Q: The target is a DUF503 domain-containing protein from Myxococcia. The site is a largely nonpolar stretch of strands, bordered by acidic side chains and an arginine-rich helix. How does a minibinder cover such a surface while accommodating the charges around it?

Target sequence: MIVGACVVELHIEGAQSLKAKRGVIRSIVRRVRNEFNLAVSEIGGQDTWQYAALGLAAAGMDAATVRSVLERAGEFIEELHLARVLSADIEVVDLPHDERPWNPDGEEDEDED

Starting binder: PSEELKQRILKVFNIIAATAKGAPKEITENAKAGDFSEVETFMGQFPLLEFLMYELKDYGIIDLDEDIKEIEDLYEEALKVVKEN

In silico complex, binder last:
Amino acid sequence: MIVGACVVELHIEGAQSLKAKRGVIRSIVRRVRNEFNLAVSEIGGQDTWQYAALGLAAAGMDAATVRSVLERAGEFIEELHLARVLSADIEVVDLPHDERPWNPDGEEDEDED
Amino acid sequence: PSEELKQRILKVFNIIAATAKGAPKEITENAKAGDFSEVETFMGQFPLLEFLMYELKDYGIIDLDEDIKEIEDLYEEALKVVKEN
């Protein structure tokens, strides 16, 4: 199974209060949740007027597909023109359930006897 | 596994855990203000987040029990606040 996560860092130009910034961020998060089959929430910058960090999470069977969904989400956010995307840091890992890297019950790959 | 792989897995989990904590806090605060517009969307995305956290835990590299417990408690609290309003 492929697990992907992304941190999207945003600059909210023209926000004149924390309340105004939070309204912009809520709108972005809601639109991403409705557009993509992924999870998204604000994860940082809650006390800063012009900055926010969003966390995104996705899963799938293929690394390229999981990465593509996260990349498209970042592009969608930028196309909303509600904030400027400063960065989109994507990390994708493969967690093969049936082929774990090691087994505590004496993996036969230890033939060094 | 390699230290690099462990750090990548830890990075992914930290982002997922932070994401999972953000939504129930938002839902709780919105419900107290009478805004329930996000509840259905939150309920739809939380099973994915929970699944991913347990997959990372079951992989066995990182002890995530306390983090998962905290997130599950936040989820339960958010649902209670929704029911009360």

A: This one presents two helices, with side chains ranging from greasy to charged. All structures and binding effects here are computed by a structure prediction model, not measured.

Q: The starting binder is the current lead. Its L5, in the first helix, makes no lasting target contact. What does L5E do?

A: The prediction is essentially unchanged, and the lead stays. Glutamate makes no lasting contact either, which probably explains the indifference.

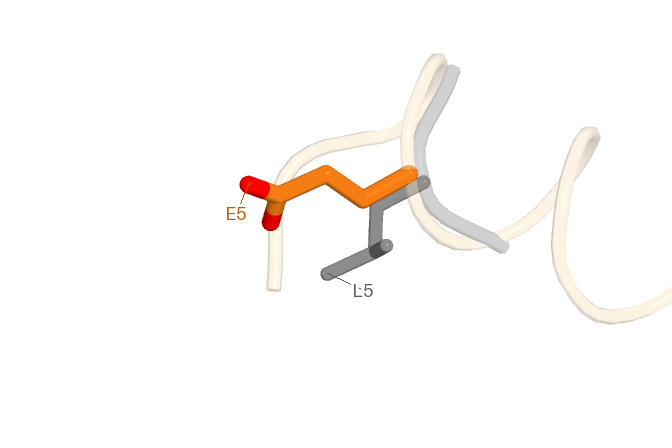
L5E, with no target residue near enough to draw; close-ups show old side chains gray, new ones orange and target residues blue. Here and below, any dashes link polar atoms that lie close in one sampled model; the text follows the consensus of the predictions, so the two can differ.

Q: What about T19D with E26Q? T19 lies against target A39, V40, S41 and G55, with hydrogen bonds to the last two, while E26 pairs with target R33.

A: The predicted effect is negative. Aspartate takes over the salt bridge to R33 but leaves S41 and G55, and Q26 only grazes target R26. Charge may suit this strand surface poorly, though either mutation could be responsible.

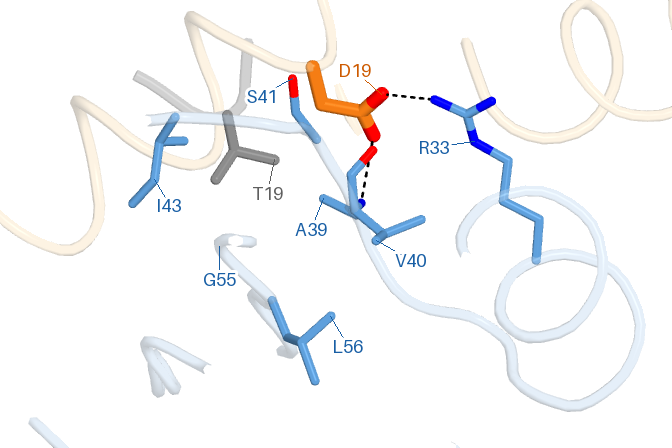
T19D with target R33, A39, V40, S41 and G55.

Q: Binder R8 rests on target E91 and V93, forms a salt bridge with E91 and hydrogen-bonds to the V92 backbone. How does R8Y fare?

A: It comes out behind in the prediction. Tyrosine finds backbone hydrogen bonds at target V3, A5 and E91, but the binder shifts and its K11 loses target D89. Arginine's charge probably helps set the alignment.

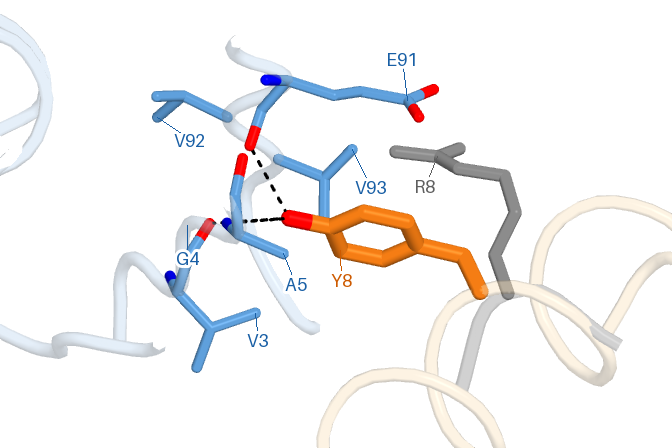
R8Y, old binder overlaid on the new pose, with target V3, A5, E91 and V93.

Q: And T28S with T41A? T28 has no stable target contact, and T41, in the second helix, leans on target R33.

A: This is a predicted gain, and both mutations enter the current lead. A41 still meets R33 and S28 stays clear, so the contacts offer no explanation. Alanine's preference for helices may contribute.

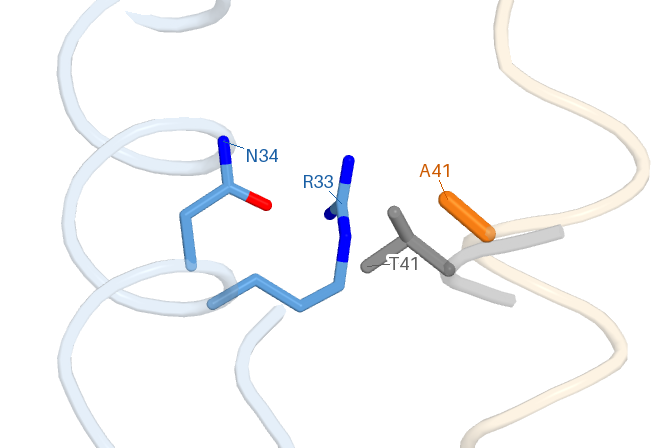
T41A with target R33 and N34.

Q: I16 brushes target V3, A5 and A57, and D35, in a binder loop, pairs with target R26. What follows from I16F with D35W?

A: A large predicted loss. Phenylalanine covers target V3, G4, A5 and A57, and tryptophan lies against R26 without the salt bridge. Binder E38 and L48 lose contacts too, suggesting that the added bulk disturbs the fit.

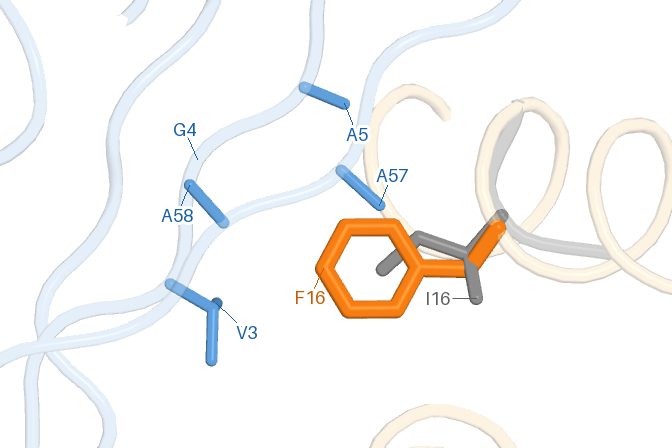
I16F with target V3, G4, A5 and A57.

Q: E55 sits at the edge, lightly touching target M1, L95 and H97. What about E55I?

A: The candidate is much less likely to bind, by the model. Isoleucine only skims M1 and L95, while binder Q45 loses its hydrogen bond to target S41. These small changes hardly explain so large a drop.

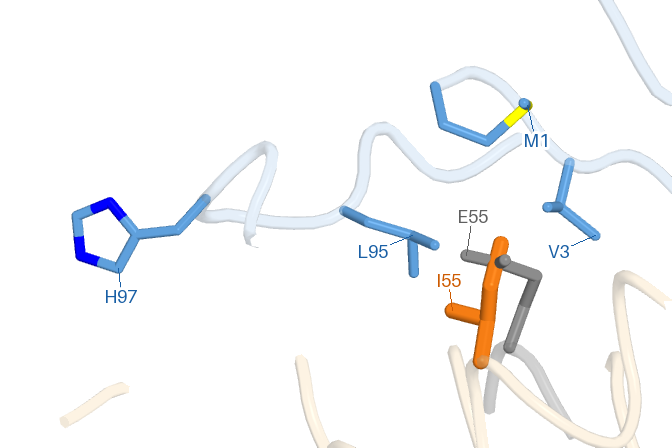
E55I with target M1, V3, L95 and H97.

Q: Take T19W with Y59F. In the current lead, T19 meets target V40 and G55 and hydrogen-bonds through its backbone to S41; Y59 touches target L95.

A: The pair is predicted to be very damaging. F59 keeps L95, while tryptophan spreads over V40, S41 and I43, giving up G55 and the S41 bond. The ring may be too large, although the lost tyrosine hydroxyl could also matter.

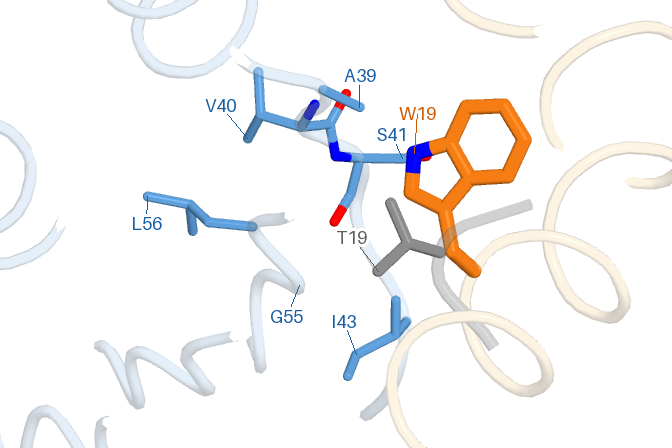
T19W with target V40, S41, I43 and G55.

Q: F42 only grazes target R33, V40 and S41. How does F42E do?

A: It falls far behind, and the model cannot place the binder reliably. Despite the nearby arginine, an acid seems unsuitable, perhaps because the ring supports the binder's own core.

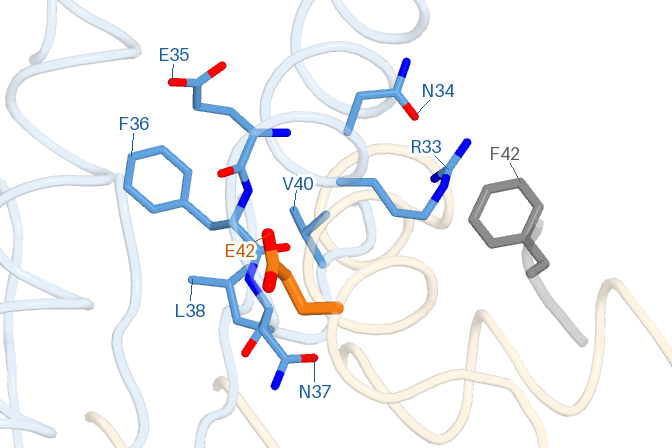
F42E on the earlier pose, with target R33, L38 and V40.

Q: What of A23I with E38I? A23 just reaches target S41, and E38 forms a salt bridge with target R33.

A: They are predicted to be tolerated, without displacing the lead. Both isoleucines brush R33, and I23 also brushes S41. The salt bridge appears dispensable in this combination, possibly because exposed ion pairs compete with water.

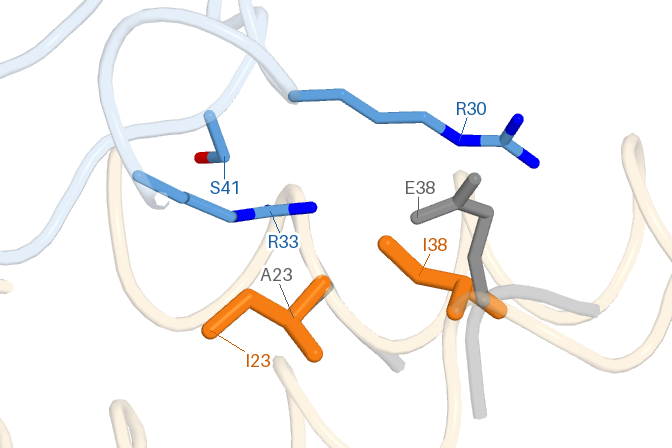
E38I and A23I with target R30, R33 and S41.

Q: And I16R, at the isoleucine lying loosely over target V3, A5 and A57?

A: The predicted effect is strongly negative, with no dependable binding arrangement. A long, charged side chain probably cannot be buried against these small nonpolar residues.

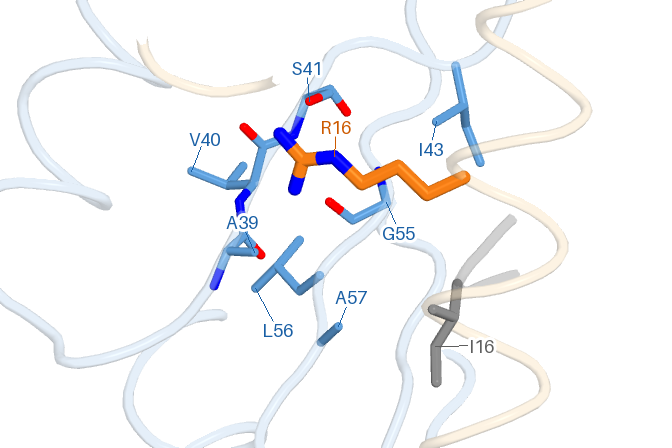
I16R on the earlier pose, with target A39, V40, G55 and A57.

Q: L49 contacts target A39, and E55 is loosely beside target M1, L95 and H97. What do L49E and E55Q give?

A: A steep predicted loss, leaving the binder's position uncertain. Burying a carboxylate by A39 is a plausible cause, but removing the charge at 55 may contribute.

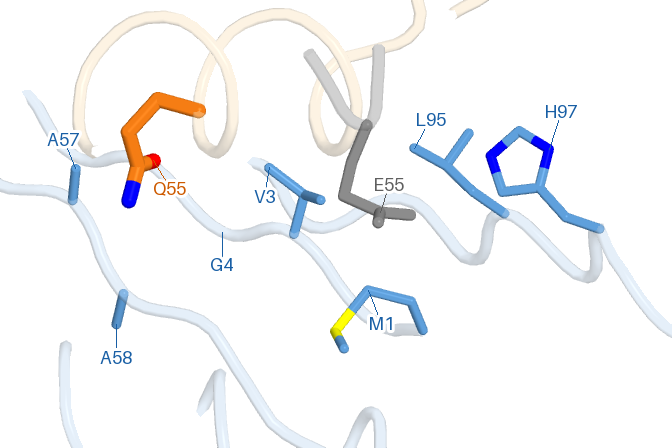
E55Q on the earlier pose, with target M1, V3, L95 and H97.

Q: K11 forms salt bridges with target D89 and E91, and A18 touches target I43. How about K11Y with A18V?

A: That candidate is less likely to bind, by the model. Valine keeps I43 and tyrosine lies on E91, but the salt bridges vanish. Lost charge pairing is the likelier cause, though valine also suits helices less well.

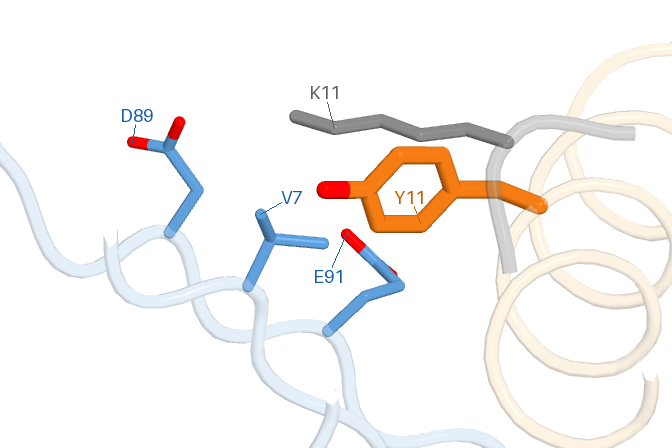
K11Y with target V7, D89 and E91.

Q: F51 covers target M1, and L52 meets target V3 and A59. What happens with F51I and L52A?

A: The prediction stays about level, so the lead is kept. I51 lets go of the target, while A52 retains V3 and binder E55 joins it there. Bulk seems optional at this end.

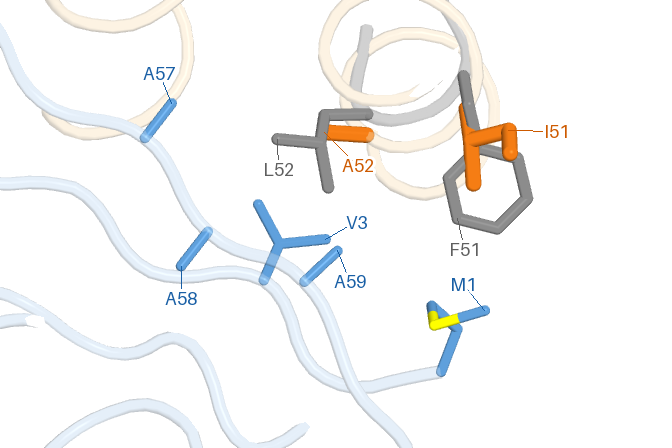
L52A and F51I with target M1, V3 and A59.

Q: Consider R8A with E55D. R8 engages target E91, V92 and V93, whereas E55 skims target M1, L95 and H97.

A: The predicted loss is severe, and no trustworthy complex emerges. Alanine can make neither the salt bridge nor the side-chain hydrogen bond, a likely cause, though the shorter acid at 55 may share the blame.

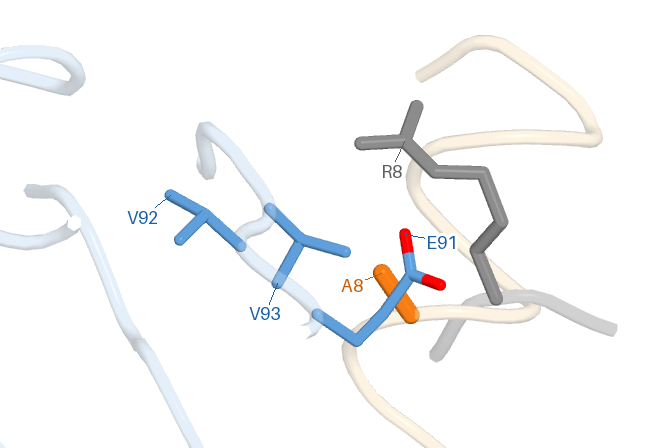
R8A on the earlier pose, with target E91, V92 and V93.

Q: L48, in the second helix, rests against target loop residue L38. What does L48F do?

A: It is predicted to be advantageous and joins the current lead. The ring reaches target A39, A57, A58 and A59. Alanines leave a shallow nonpolar surface, which a flat aromatic group probably covers better than leucine.

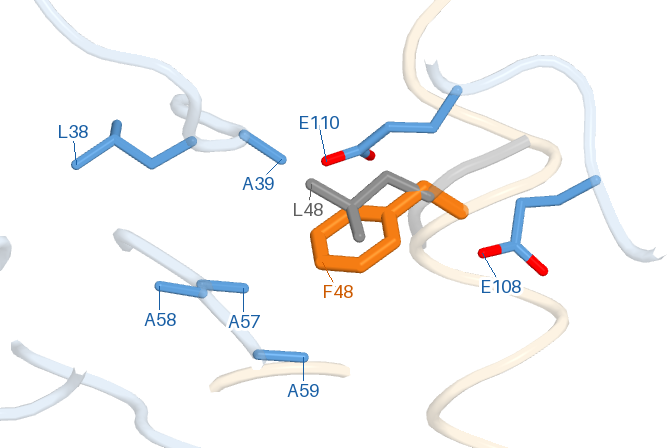
L48F with target L38, A39, A57, A58 and A59.

Q: How do T19L and L52E fare? T19 sits at target V40, S41 and G55, and L52 now touches target V3.

A: They come out far behind in the prediction, with no reliable placement. Leucine may crowd the threonine's niche, and glutamate brings charge to a nonpolar patch; their effects cannot be separated.

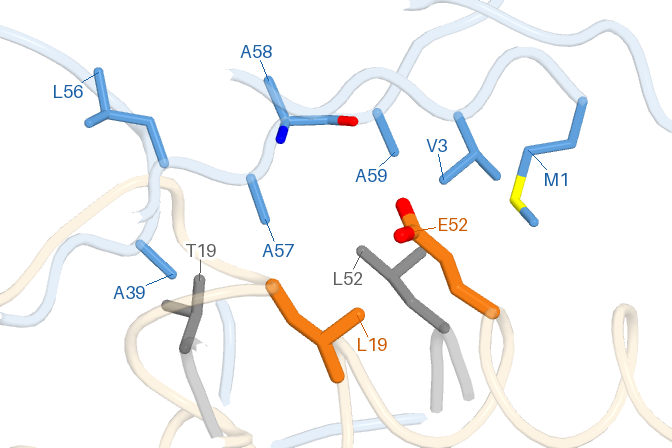
T19L and L52E on the earlier pose, with target V3, A39, L56 and A57.

Q: What about R8L alone, replacing the arginine that bonds to target E91 and V92 and lies along V93?

A: The predicted effect is sharply negative. Leucine still touches E91 and V93, but the polar bonds disappear, the binder shifts and its K11 again loses target D89. As with tyrosine, nonpolar contact apparently cannot replace the charge.

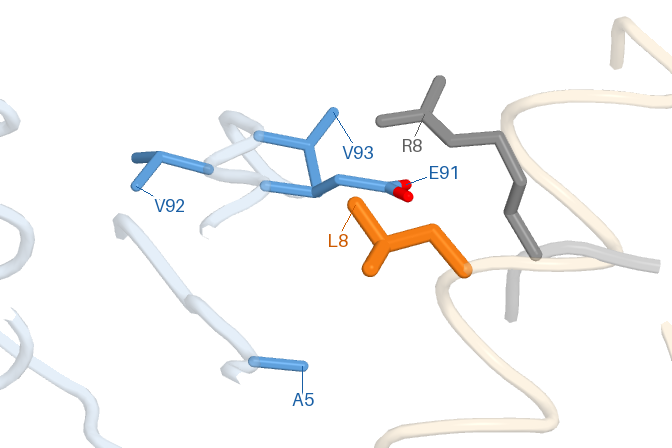
R8L, old binder overlaid on the new pose, with target A5, E91, V92 and V93.

Q: P24, in the first helix, has no persistent target contact. And P24I?

A: It comes out ahead in the prediction and is carried forward. Isoleucine stays off the target too, but binder I9 now meets target L95, and binder F42 meets target V29. Replacing proline, which lacks a backbone NH, may let the helix settle differently.

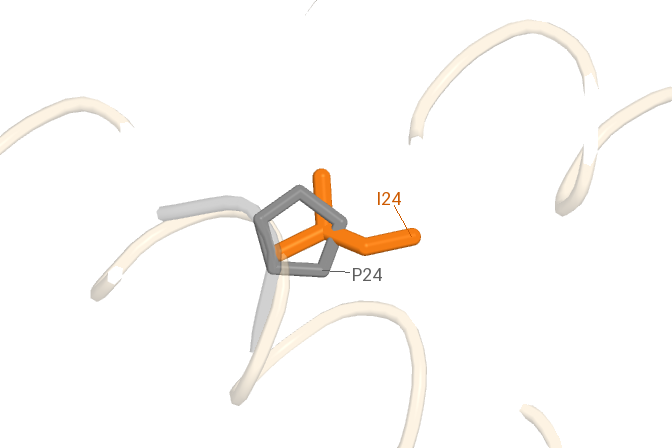
P24I, with no target residue near enough to draw.

Q: A23 lightly touches target S41. What does A23Q bring?

A: A predicted loss. Glutamine hydrogen-bonds to the target V40 backbone, and binder E26 and Q45 engage target R33, but binder I9 and A41 lose contacts. Since isoleucine was tolerated alongside E38I, size alone seems an unlikely cause; the new polar bonds may not repay the rearrangement.

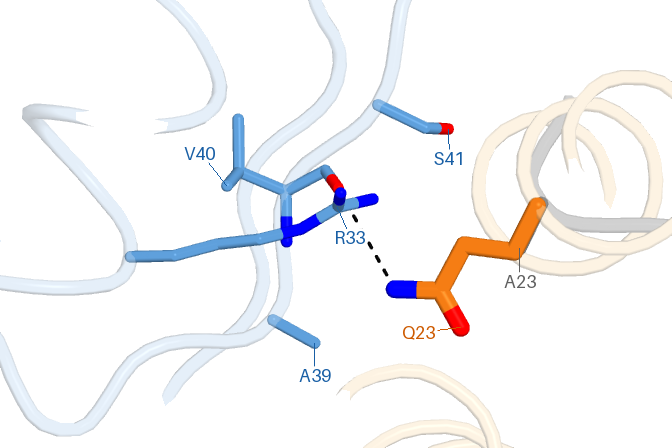
A23Q with target R33, A39, V40 and S41.

Q: Which design is best overall?

A: The one carrying P24I, T28S, T41A and L48F. It is far ahead of the start in the prediction, with a confidently modelled interface.

Final binder: PSEELKQRILKVFNIIAATAKGAIKEISENAKAGDFSEVEAFMGQFPFLEFLMYELKDYGIIDLDEDIKEIEDLYEEALKVVKEN

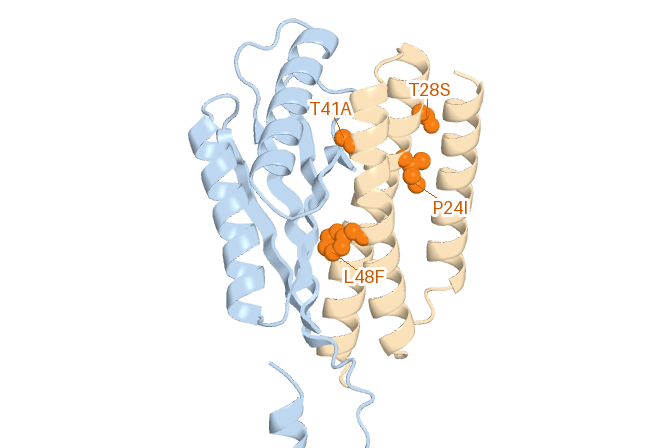
The final complex, target pale blue and binder pale orange, with side chains that differ from the start as orange spheres.

Q: So what does this target want from a binder?

A: The predictions favor arginine at binder position 8 and probably lysine at 11, facing target E91 and D89. Across the strands they favor nonpolar cover: phenylalanine at 48 over the target's alanines, alongside I9, V12, I15 and L49. T19 by target S41 is best left alone, although it only ever changed in pairs. They also favor keeping I16, F42 and E55 despite modest contacts, isoleucine over proline at 24, and S28 together with A41.

Positions 5, 38, 51 and 52 look more forgiving. The changes to avoid are neutral residues at 8, glutamine at 23, and charges at 16 or 42, with the same caution likely for charges at 19, 49 and 52.